# A nanobody against arsenate reductase ArsC

The starting design is a nanobody that meets its target, arsenate reductase ArsC from Candidatus Pelagibacteraceae, with all three CDR loops and part of its framework.

Target: MKKVLFLCTGNSARSIISECLLNQIGVGKFRAHSAGSKPTGKVNPFTIKVLKKNNIDYKNVSSKSWNTFSNIKFHTVVTVCNNAVNETCPIYPGSPNKLHWDLEDPAAFNGNDEEKLNEFQRIFDQIHELIKKEFLNT

Starting binder: QVQLQESGGGLVQAGGSLRLSCAASGTISSKYAGGWYRQAPGKEREFVATIIYDGNAMYADSVKGRFTISRDNAKNTVYLQMNSLKPEDTAVYYCAVEDIGYRIKQYWGQGTQVTVSS

Predicted complex (target, then binder):
Amino acid sequence: MKKVLFLCTGNSARSIISECLLNQIGVGKFRAHSAGSKPTGKVNPFTIKVLKKNNIDYKNVSSKSWNTFSNIKFHTVVTVCNNAVNETCPIYPGSPNKLHWDLEDPAAFNGNDEEKLNEFQRIFDQIHELIKKEFLNT
Amino acid sequence: QVQLQESGGGLVQAGGSLRLSCAASGTISSKYAGGWYRQAPGKEREFVATIIYDGNAMYADSVKGRFTISRDNAKNTVYLQMNSLKPEDTAVYYCAVEDIGYRIKQYWGQGTQVTVSS
């Protein structure tokens, strides 16, 4: 199986959603992990809510440092950061296949719980399409 | 086009220290990641350290606690402070810079020799 790392700053939303989605719909072909360059230490509650809502398994997810994986060779590393707000993009070292996904951070969205869940669903849907396109050839 | 100029290599006795510098010039965003790799004779090039724009760094296990990567964003320069050097650290050290855009672009320096005598 091809090992994939989803890397963002906080490892609480975008990279966790990506990890869980690819592990489920790419089972048998890919093994996904996620990490942060500045991990928050806590998965965002709305990350868990949106995964539950879409029937995606989120067992064993955590917000963790990219240093956890310093001894693992990845086939592909996806850096997730939003260029529009000048976010510092955590670029992983080495020579894996390196992708960049320019995605807004739903954790930064201000709103009530319903509005937050809708924003997380919007980002979930974008990630789902990117995974199908980049990893599933659809 | 991006050009990288390494400096600071040389010959040093075991237990000694060296400081490598990598100055980037040309068309590069301020948000690049800087890094150091090394290649000993007959071996593959291996990762040593990397630092992103906000100062967050990652190190290979073989150099943790001995080497420190840093950057001066105003000078577009990345540094590698190498302490407690061992003969096993003998290699050509390459600076690499990776810049994010539509795709990640990677640029390499020409290398600087570090030789650690016993």
């Amino acid at each position: 199986m091809k090992k994939v790392l989803f890397l963002c700053t906080g490892n609480s939303a975008r990279s966790i959603i990506s990890e869980c989605l690819l592990n489920q719909i790419g089972v048998g072909k890919f093994r996904a992990h996620s990490a942060g360059s500045k991990p928050t230490g806590k998965v965002n509650p709305f990350t868990i809510k949106v995964l539950k809502k879409n029937n995606i398994d989120y067992k064993n997810v955590s917000s963790k440092s990219w240093n956890t994986f310093s001894n693992i060779k990845f086939h592909t590393v996806v850096t997730v950061c939003n260029n529009a707000v000048n976010e510092t993009c955590p670029i992983y070292p080495g020579s894996p296949n390196k992708l960049h996904w320019d995605l807004e951070d739903p954790a930064a969205f201000n709103g009530n719980d319903e509005e937050k869940l809708n924003e997380f669903q919007r980002i979930f849907d974008q990630i789902h399409e990117l995974i199908k396109k980049e990893f599933l050839n659809t | 086009q991006v050009q990288l100029q390494e400096s600071g290599g040389g010959l040093v006795q075991a237990g000694g220290s060296l400081r490598l510098s990598c100055a980037a010039s040309g068309t590069i965003s301020s948000k690049y990641a800087g890094g150091w790799y090394r290649q000993a004779p007959g071996k593959e090039r291996e990762f040593v350290a990397t630092i992103i724009y906000d100062g967050n760094a990652m190190y290979a296990d073989s150099v943790k606690g001995r080497f420190t990567i840093s950057r001066d964003n105003a000078k577009n320069t990345v540094y590698l402070q190498m302490n407690s050097l061992k003969p096993e650290d003998t290699a050509v050290y390459y600076c690499a810079v990776e810049d994010i855009g539509y795709r990640i672009k990677q640029y390499w320096g020409q290398g600087t020799q570090v030789t650690v005598s016993s």

Numbering is sequential along each chain, not by an antibody scheme. The binder's CDR1 and CDR3 pack on the target's Ile91, and CDR3 forms a salt bridge with target Lys98. CDR2 reaches target Ser37, Trp66, Thr88 and Pro90, while the framework rests on target Pro93 and Gly94.

All structures and binding effects here are model predictions, and experiments might disagree. Each round makes one swap in the binder and compares it with the running best.

## CDR1, CDR2 and CDR3 contacts

Q: Evaluate leucine in place of Lys31: better binder, worse binder, or equivalent?

A: A far worse binder, by prediction. This CDR1 lysine only grazes target Asn86, yet with leucine the model cannot place the binder reliably. So light a contact does not explain the loss.

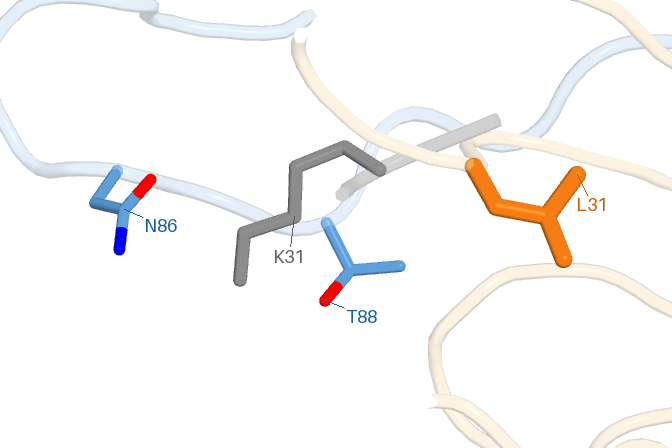
Leucine in place of Lys31, overlaid on the earlier pose near target Asn86 and Thr88, with the old side chain gray, the new one orange and target residues blue. Here and below, any dashes link polar atoms that lie close in one sampled model; a bond that most other predictions lack is treated as absent in the text.

Q: Is the variant with threonine in place of Asn56 a stronger binder?

A: Yes, it is predicted to be stronger, and becomes the running best. Both residues pack on target Ser37 from CDR2. Threonine's compact, branched shape may fit better, though the contacts show no difference.

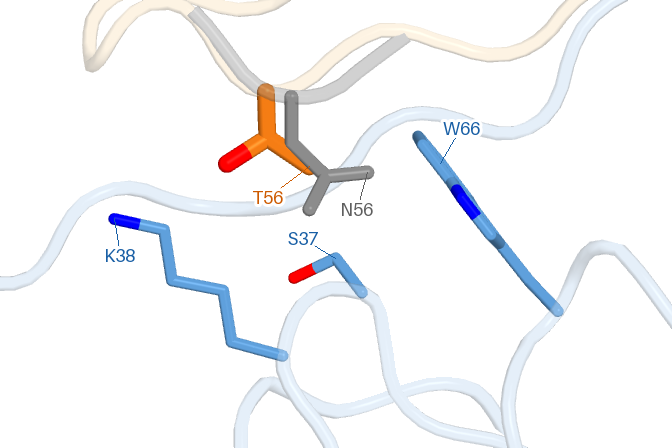
Threonine in place of Asn56, with target Ser37, Lys38 and Trp66.

Q: Would tyrosine in place of Lys31 strengthen the binder's grip?

A: No, the modelled grip weakens sharply. Lysine brushes target Val85, Asn86 and Glu87, while tyrosine yields no dependable pose. Since leucine also fails, this polar loop may favor a flexible, positively charged partner.

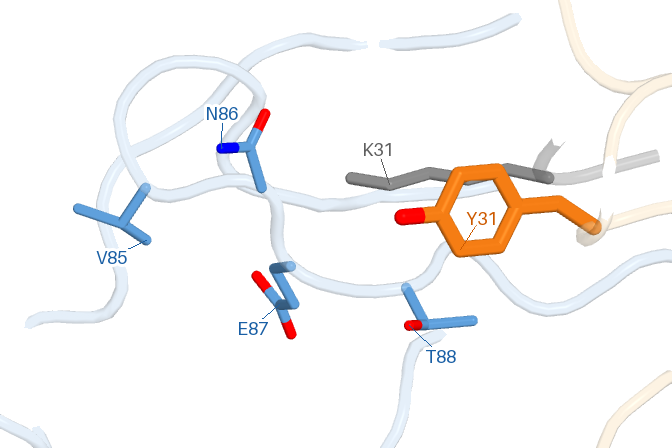
Tyrosine in place of Lys31, with target Val85, Asn86, Glu87 and Thr88.

Q: Would the variant with tyrosine in place of Ile100 bind less well than the running best?

A: Yes, far less well in the model. This CDR3 isoleucine nestles against target Cys89, Ile91 and His100, and tyrosine leaves the binder's placement uncertain. A large ring with a polar tip probably overfills the space.

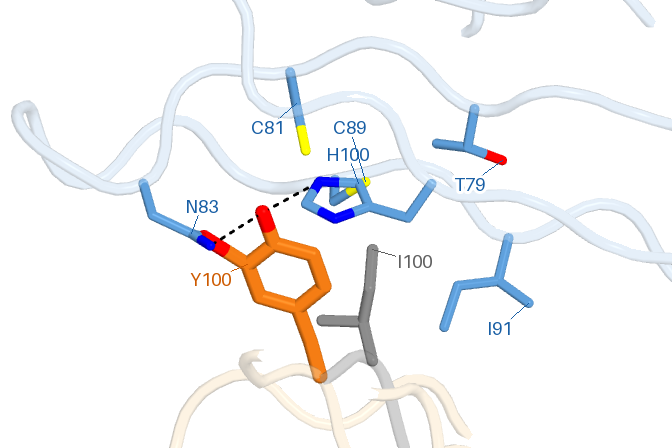
Tyrosine in place of Ile100, with target residues including Cys89, Ile91 and His100.

## CDR2 and the surface around target Trp66

Q: Would the binder bind better or worse with valine in place of Thr56?

A: Neither: predicted binding is similar, so threonine stays. Valine keeps the contact with target Ser37 and adds Lys38 and Trp66, to no clear benefit. The two side chains share a shape, which suggests that shape matters more here than the hydroxyl.

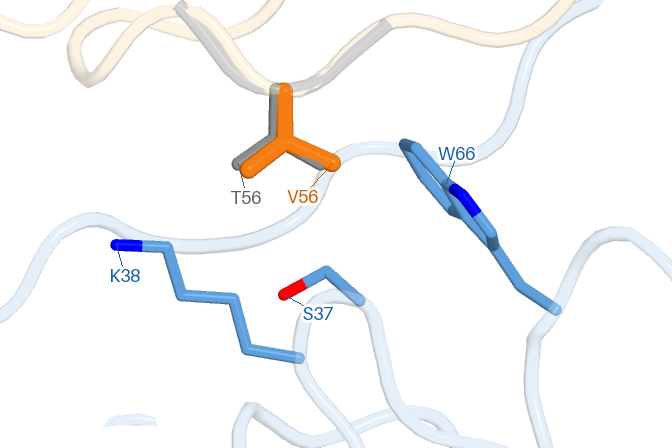
Valine in place of Thr56, with target Ser37, Lys38 and Trp66.

Q: Evaluate tyrosine in place of Met58: better, worse, or equivalent?

A: Predicted binding is far worse. Methionine lies among target Trp66, Asn67, Ser70, Tyr92 and Pro93, whereas the tyrosine variant has no trustworthy pose. A flexible chain can probably follow this uneven surface where a rigid ring cannot.

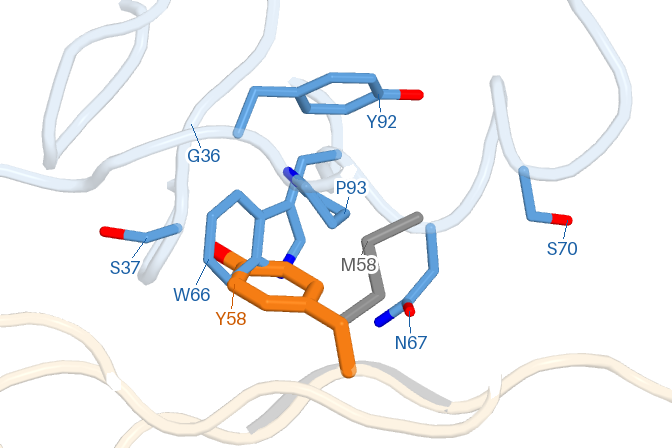
Tyrosine in place of Met58, overlaid on the earlier pose near target Trp66, Asn67, Ser70, Tyr92 and Pro93.

Q: Is the variant with leucine in place of Ile52 a stronger binder?

A: Yes, stronger by prediction, and it is the new running best. Isoleucine packs on target Thr88 and Pro90; leucine keeps both and also reaches Trp66. Branching farther from the backbone likely brings a methyl group against that ring.

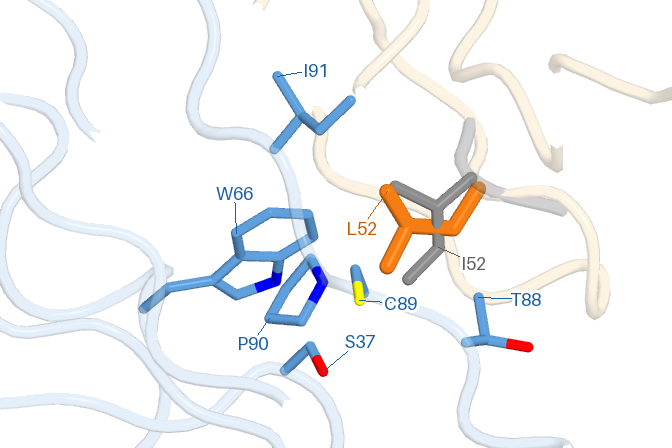
Leucine in place of Ile52, with target residues including Trp66, Thr88 and Pro90.

## Around target Ile91, Pro93 and Lys98

Q: Would leucine in place of Gln106 strengthen the grip?

A: No, the computed grip is much weaker. This CDR3 glutamine only skims target Gly94 and Lys98, but leucine leaves no convincing pose. A polar side chain may be needed beside exposed backbone and a charged lysine.

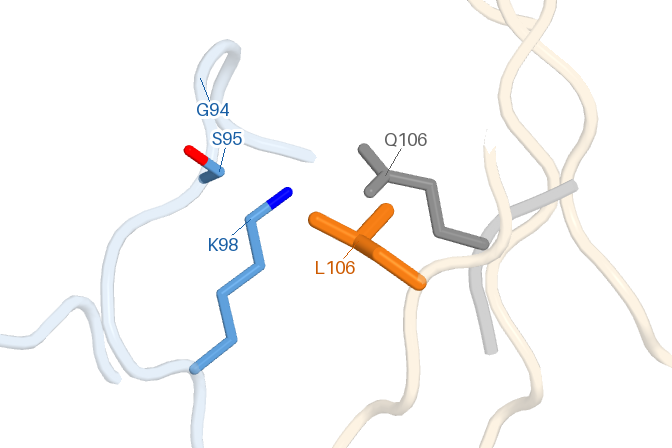
Leucine in place of Gln106, with target Gly94, Ser95 and Lys98.

Q: Would the variant with aspartate in place of Glu98 bind less well than the running best?

A: No, it is expected to bind better, and is carried forward. Both acids pack on target Ile91 and form a salt bridge with target Lys98. Elsewhere, binder Ile104 gains packing on target His100, and binder Gln106 a hydrogen bond to target Ser95. The shorter acid may let CDR3 settle closer.

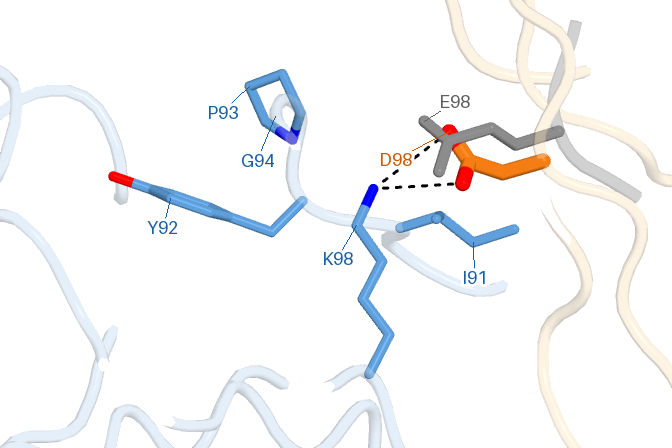
Aspartate in place of Glu98, with target residues including Ile91 and Lys98.

Q: Would the binder bind better or worse with valine in place of Ala33?

A: Much worse, the model predicts. Both residues touch target Ile91 from CDR1, so no lost contact accounts for it. Valine's extra methyl groups may crowd an already close fit.

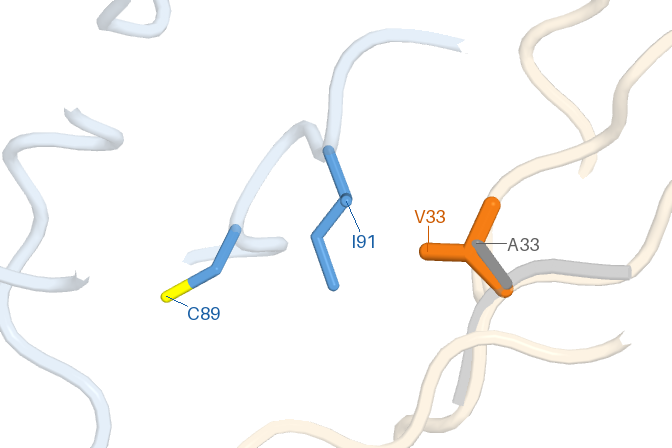
Valine in place of Ala33, with target Cys89 and Ile91.

Q: Evaluate glycine in place of Thr50: better, worse, or equivalent?

A: A far worse binder, as modelled. This CDR2 threonine packs on target Pro93, while glycine makes no lasting contact. Removing the side chain probably leaves a gap and may loosen the binder's backbone.

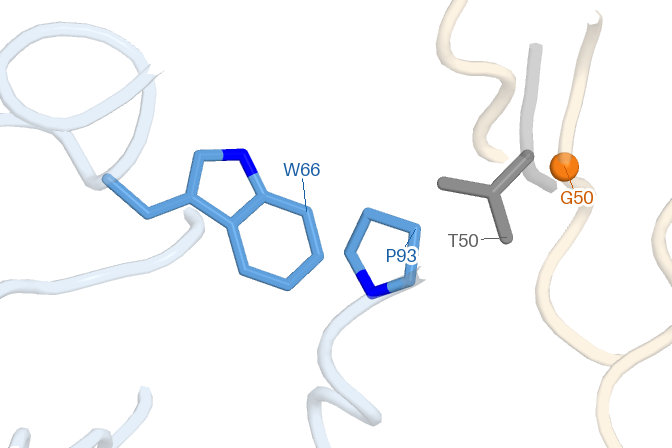
Glycine in place of Thr50, with target Trp66 and Pro93.

Q: Is the variant with asparagine in place of Asp98 a stronger binder?

A: No, it is predicted to be far weaker. Aspartate touches target Ile91 and pairs with target Lys98; asparagine, similar in size but neutral, gives no reliable pose. Both acids support the interface, so negative charge appears to be the key.

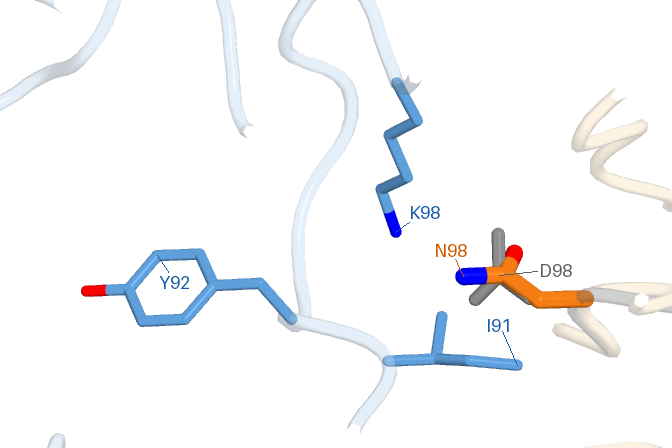
Asparagine in place of Asp98, overlaid on the earlier pose near target Ile91, Tyr92 and Lys98.

Q: Would isoleucine in place of Ala33 strengthen the grip?

A: No, the predicted grip weakens greatly. Alanine fits against target Ile91, but with isoleucine the model cannot settle on a placement. Together with valine's result, this suggests there is room only for a small side chain.

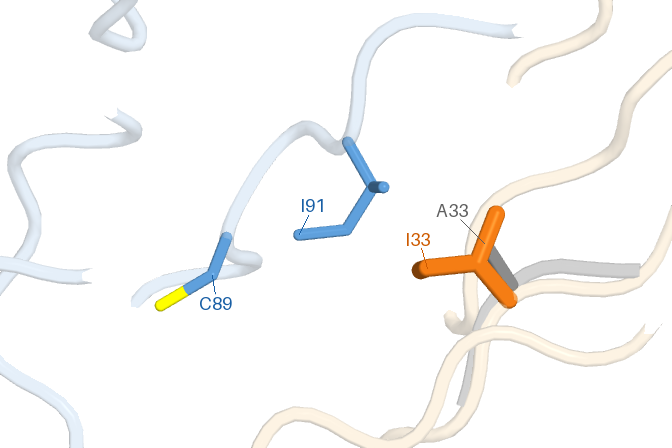
Isoleucine in place of Ala33, with target Cys89 and Ile91.

## Beside target His100 and Thr88

Q: Would the variant with glutamate in place of Ile104 bind less well than the running best?

A: Yes, far less well by prediction. This CDR3 isoleucine covers target Ile91, Lys98 and His100, and glutamate leaves the pose in doubt. Despite the nearby lysine, the spot seems to need nonpolar packing, and partly burying a charge is costly.

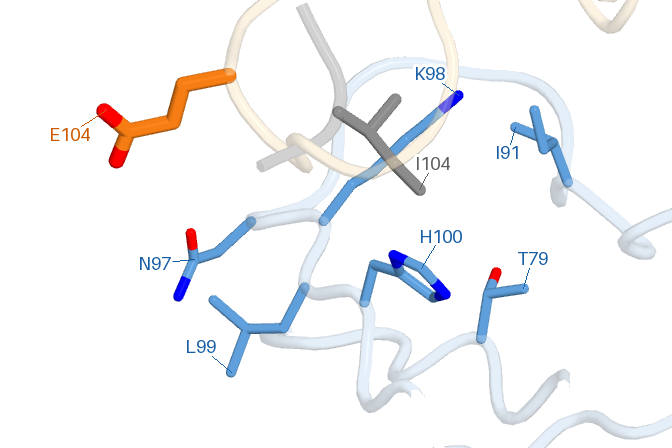
Glutamate in place of Ile104, with target residues including Ile91, Lys98 and His100.

Q: Would the binder bind better or worse with leucine in place of Ile100?

A: Neither: modelled binding is about the same, and isoleucine stays. Both pack on target Cys89, Ile91 and His100. Given tyrosine's result, the site seems to want a medium aliphatic side chain, however it branches.

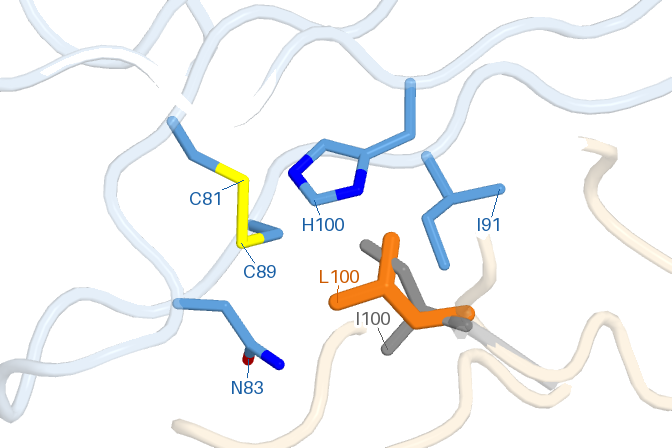
Leucine in place of Ile100, with target residues including Cys89, Ile91 and His100.

Q: Evaluate arginine in place of Tyr53: better, worse, or equivalent?

A: A better binder by prediction, and the new running best. This CDR2 tyrosine hardly reaches target Thr88, while arginine hydrogen-bonds to target Asn86 and the backbone of Glu87. Binder Thr56 also regains its packing on target Ser37. Arginine's reach and hydrogen-bond donors likely suit this polar loop.

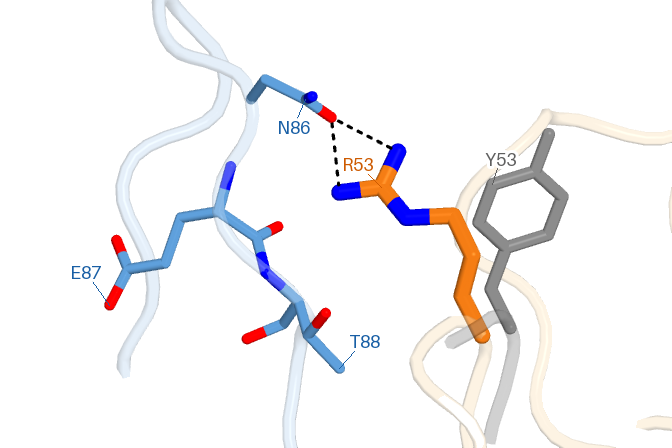
Arginine in place of Tyr53, with target Asn86, Glu87 and Thr88.

## The resulting interface

The best design overall carries Leu52, Arg53, Thr56 and Asp98. It has a confidently modelled interface and is predicted to bind far better than the start.

Final binder: QVQLQESGGGLVQAGGSLRLSCAASGTISSKYAGGWYRQAPGKEREFVATILRDGTAMYADSVKGRFTISRDNAKNTVYLQMNSLKPEDTAVYYCAVDDIGYRIKQYWGQGTQVTVSS

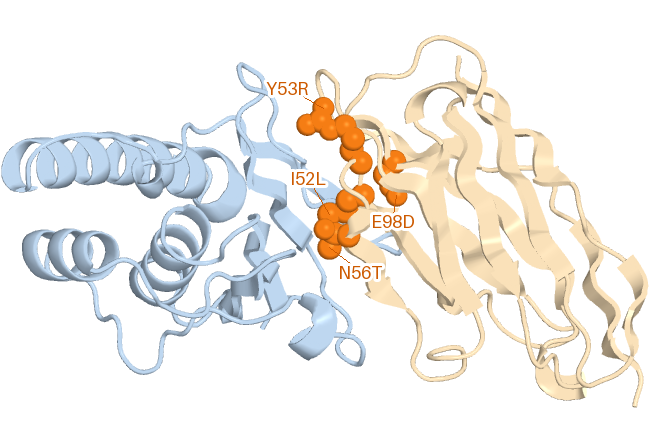
The final complex, with the target pale blue, the binder pale orange and the changed side chains as orange spheres.

The predictions favor close nonpolar packing around target Ile91, supplied by a small residue at binder position 33 and medium aliphatic ones at 100 and 104. Around target Trp66, Pro90 and Pro93, they favor the binder's Thr50, Leu52 and flexible Met58. Binder position 56 takes threonine or valine against target Ser37.

Among polar contacts, they favor an acid at binder position 98, preferably aspartate, facing target Lys98. In the final model, binder Lys31 hydrogen-bonds to the backbone of target Asn82, Asn83 and Val85, and binder Arg53 holds the same loop. Binder Gln106 bonds to target Gly94 and Ser95, and binder Asp54 pairs with target Lys38.

In the binder, the predictions argue against added bulk at 33, tyrosine at 58 or 100, glycine at 50, a neutral amide at 98 and an acid at 104. They also disfavor greasy replacements for Lys31 or Gln106, even when those residues appear to make little contact.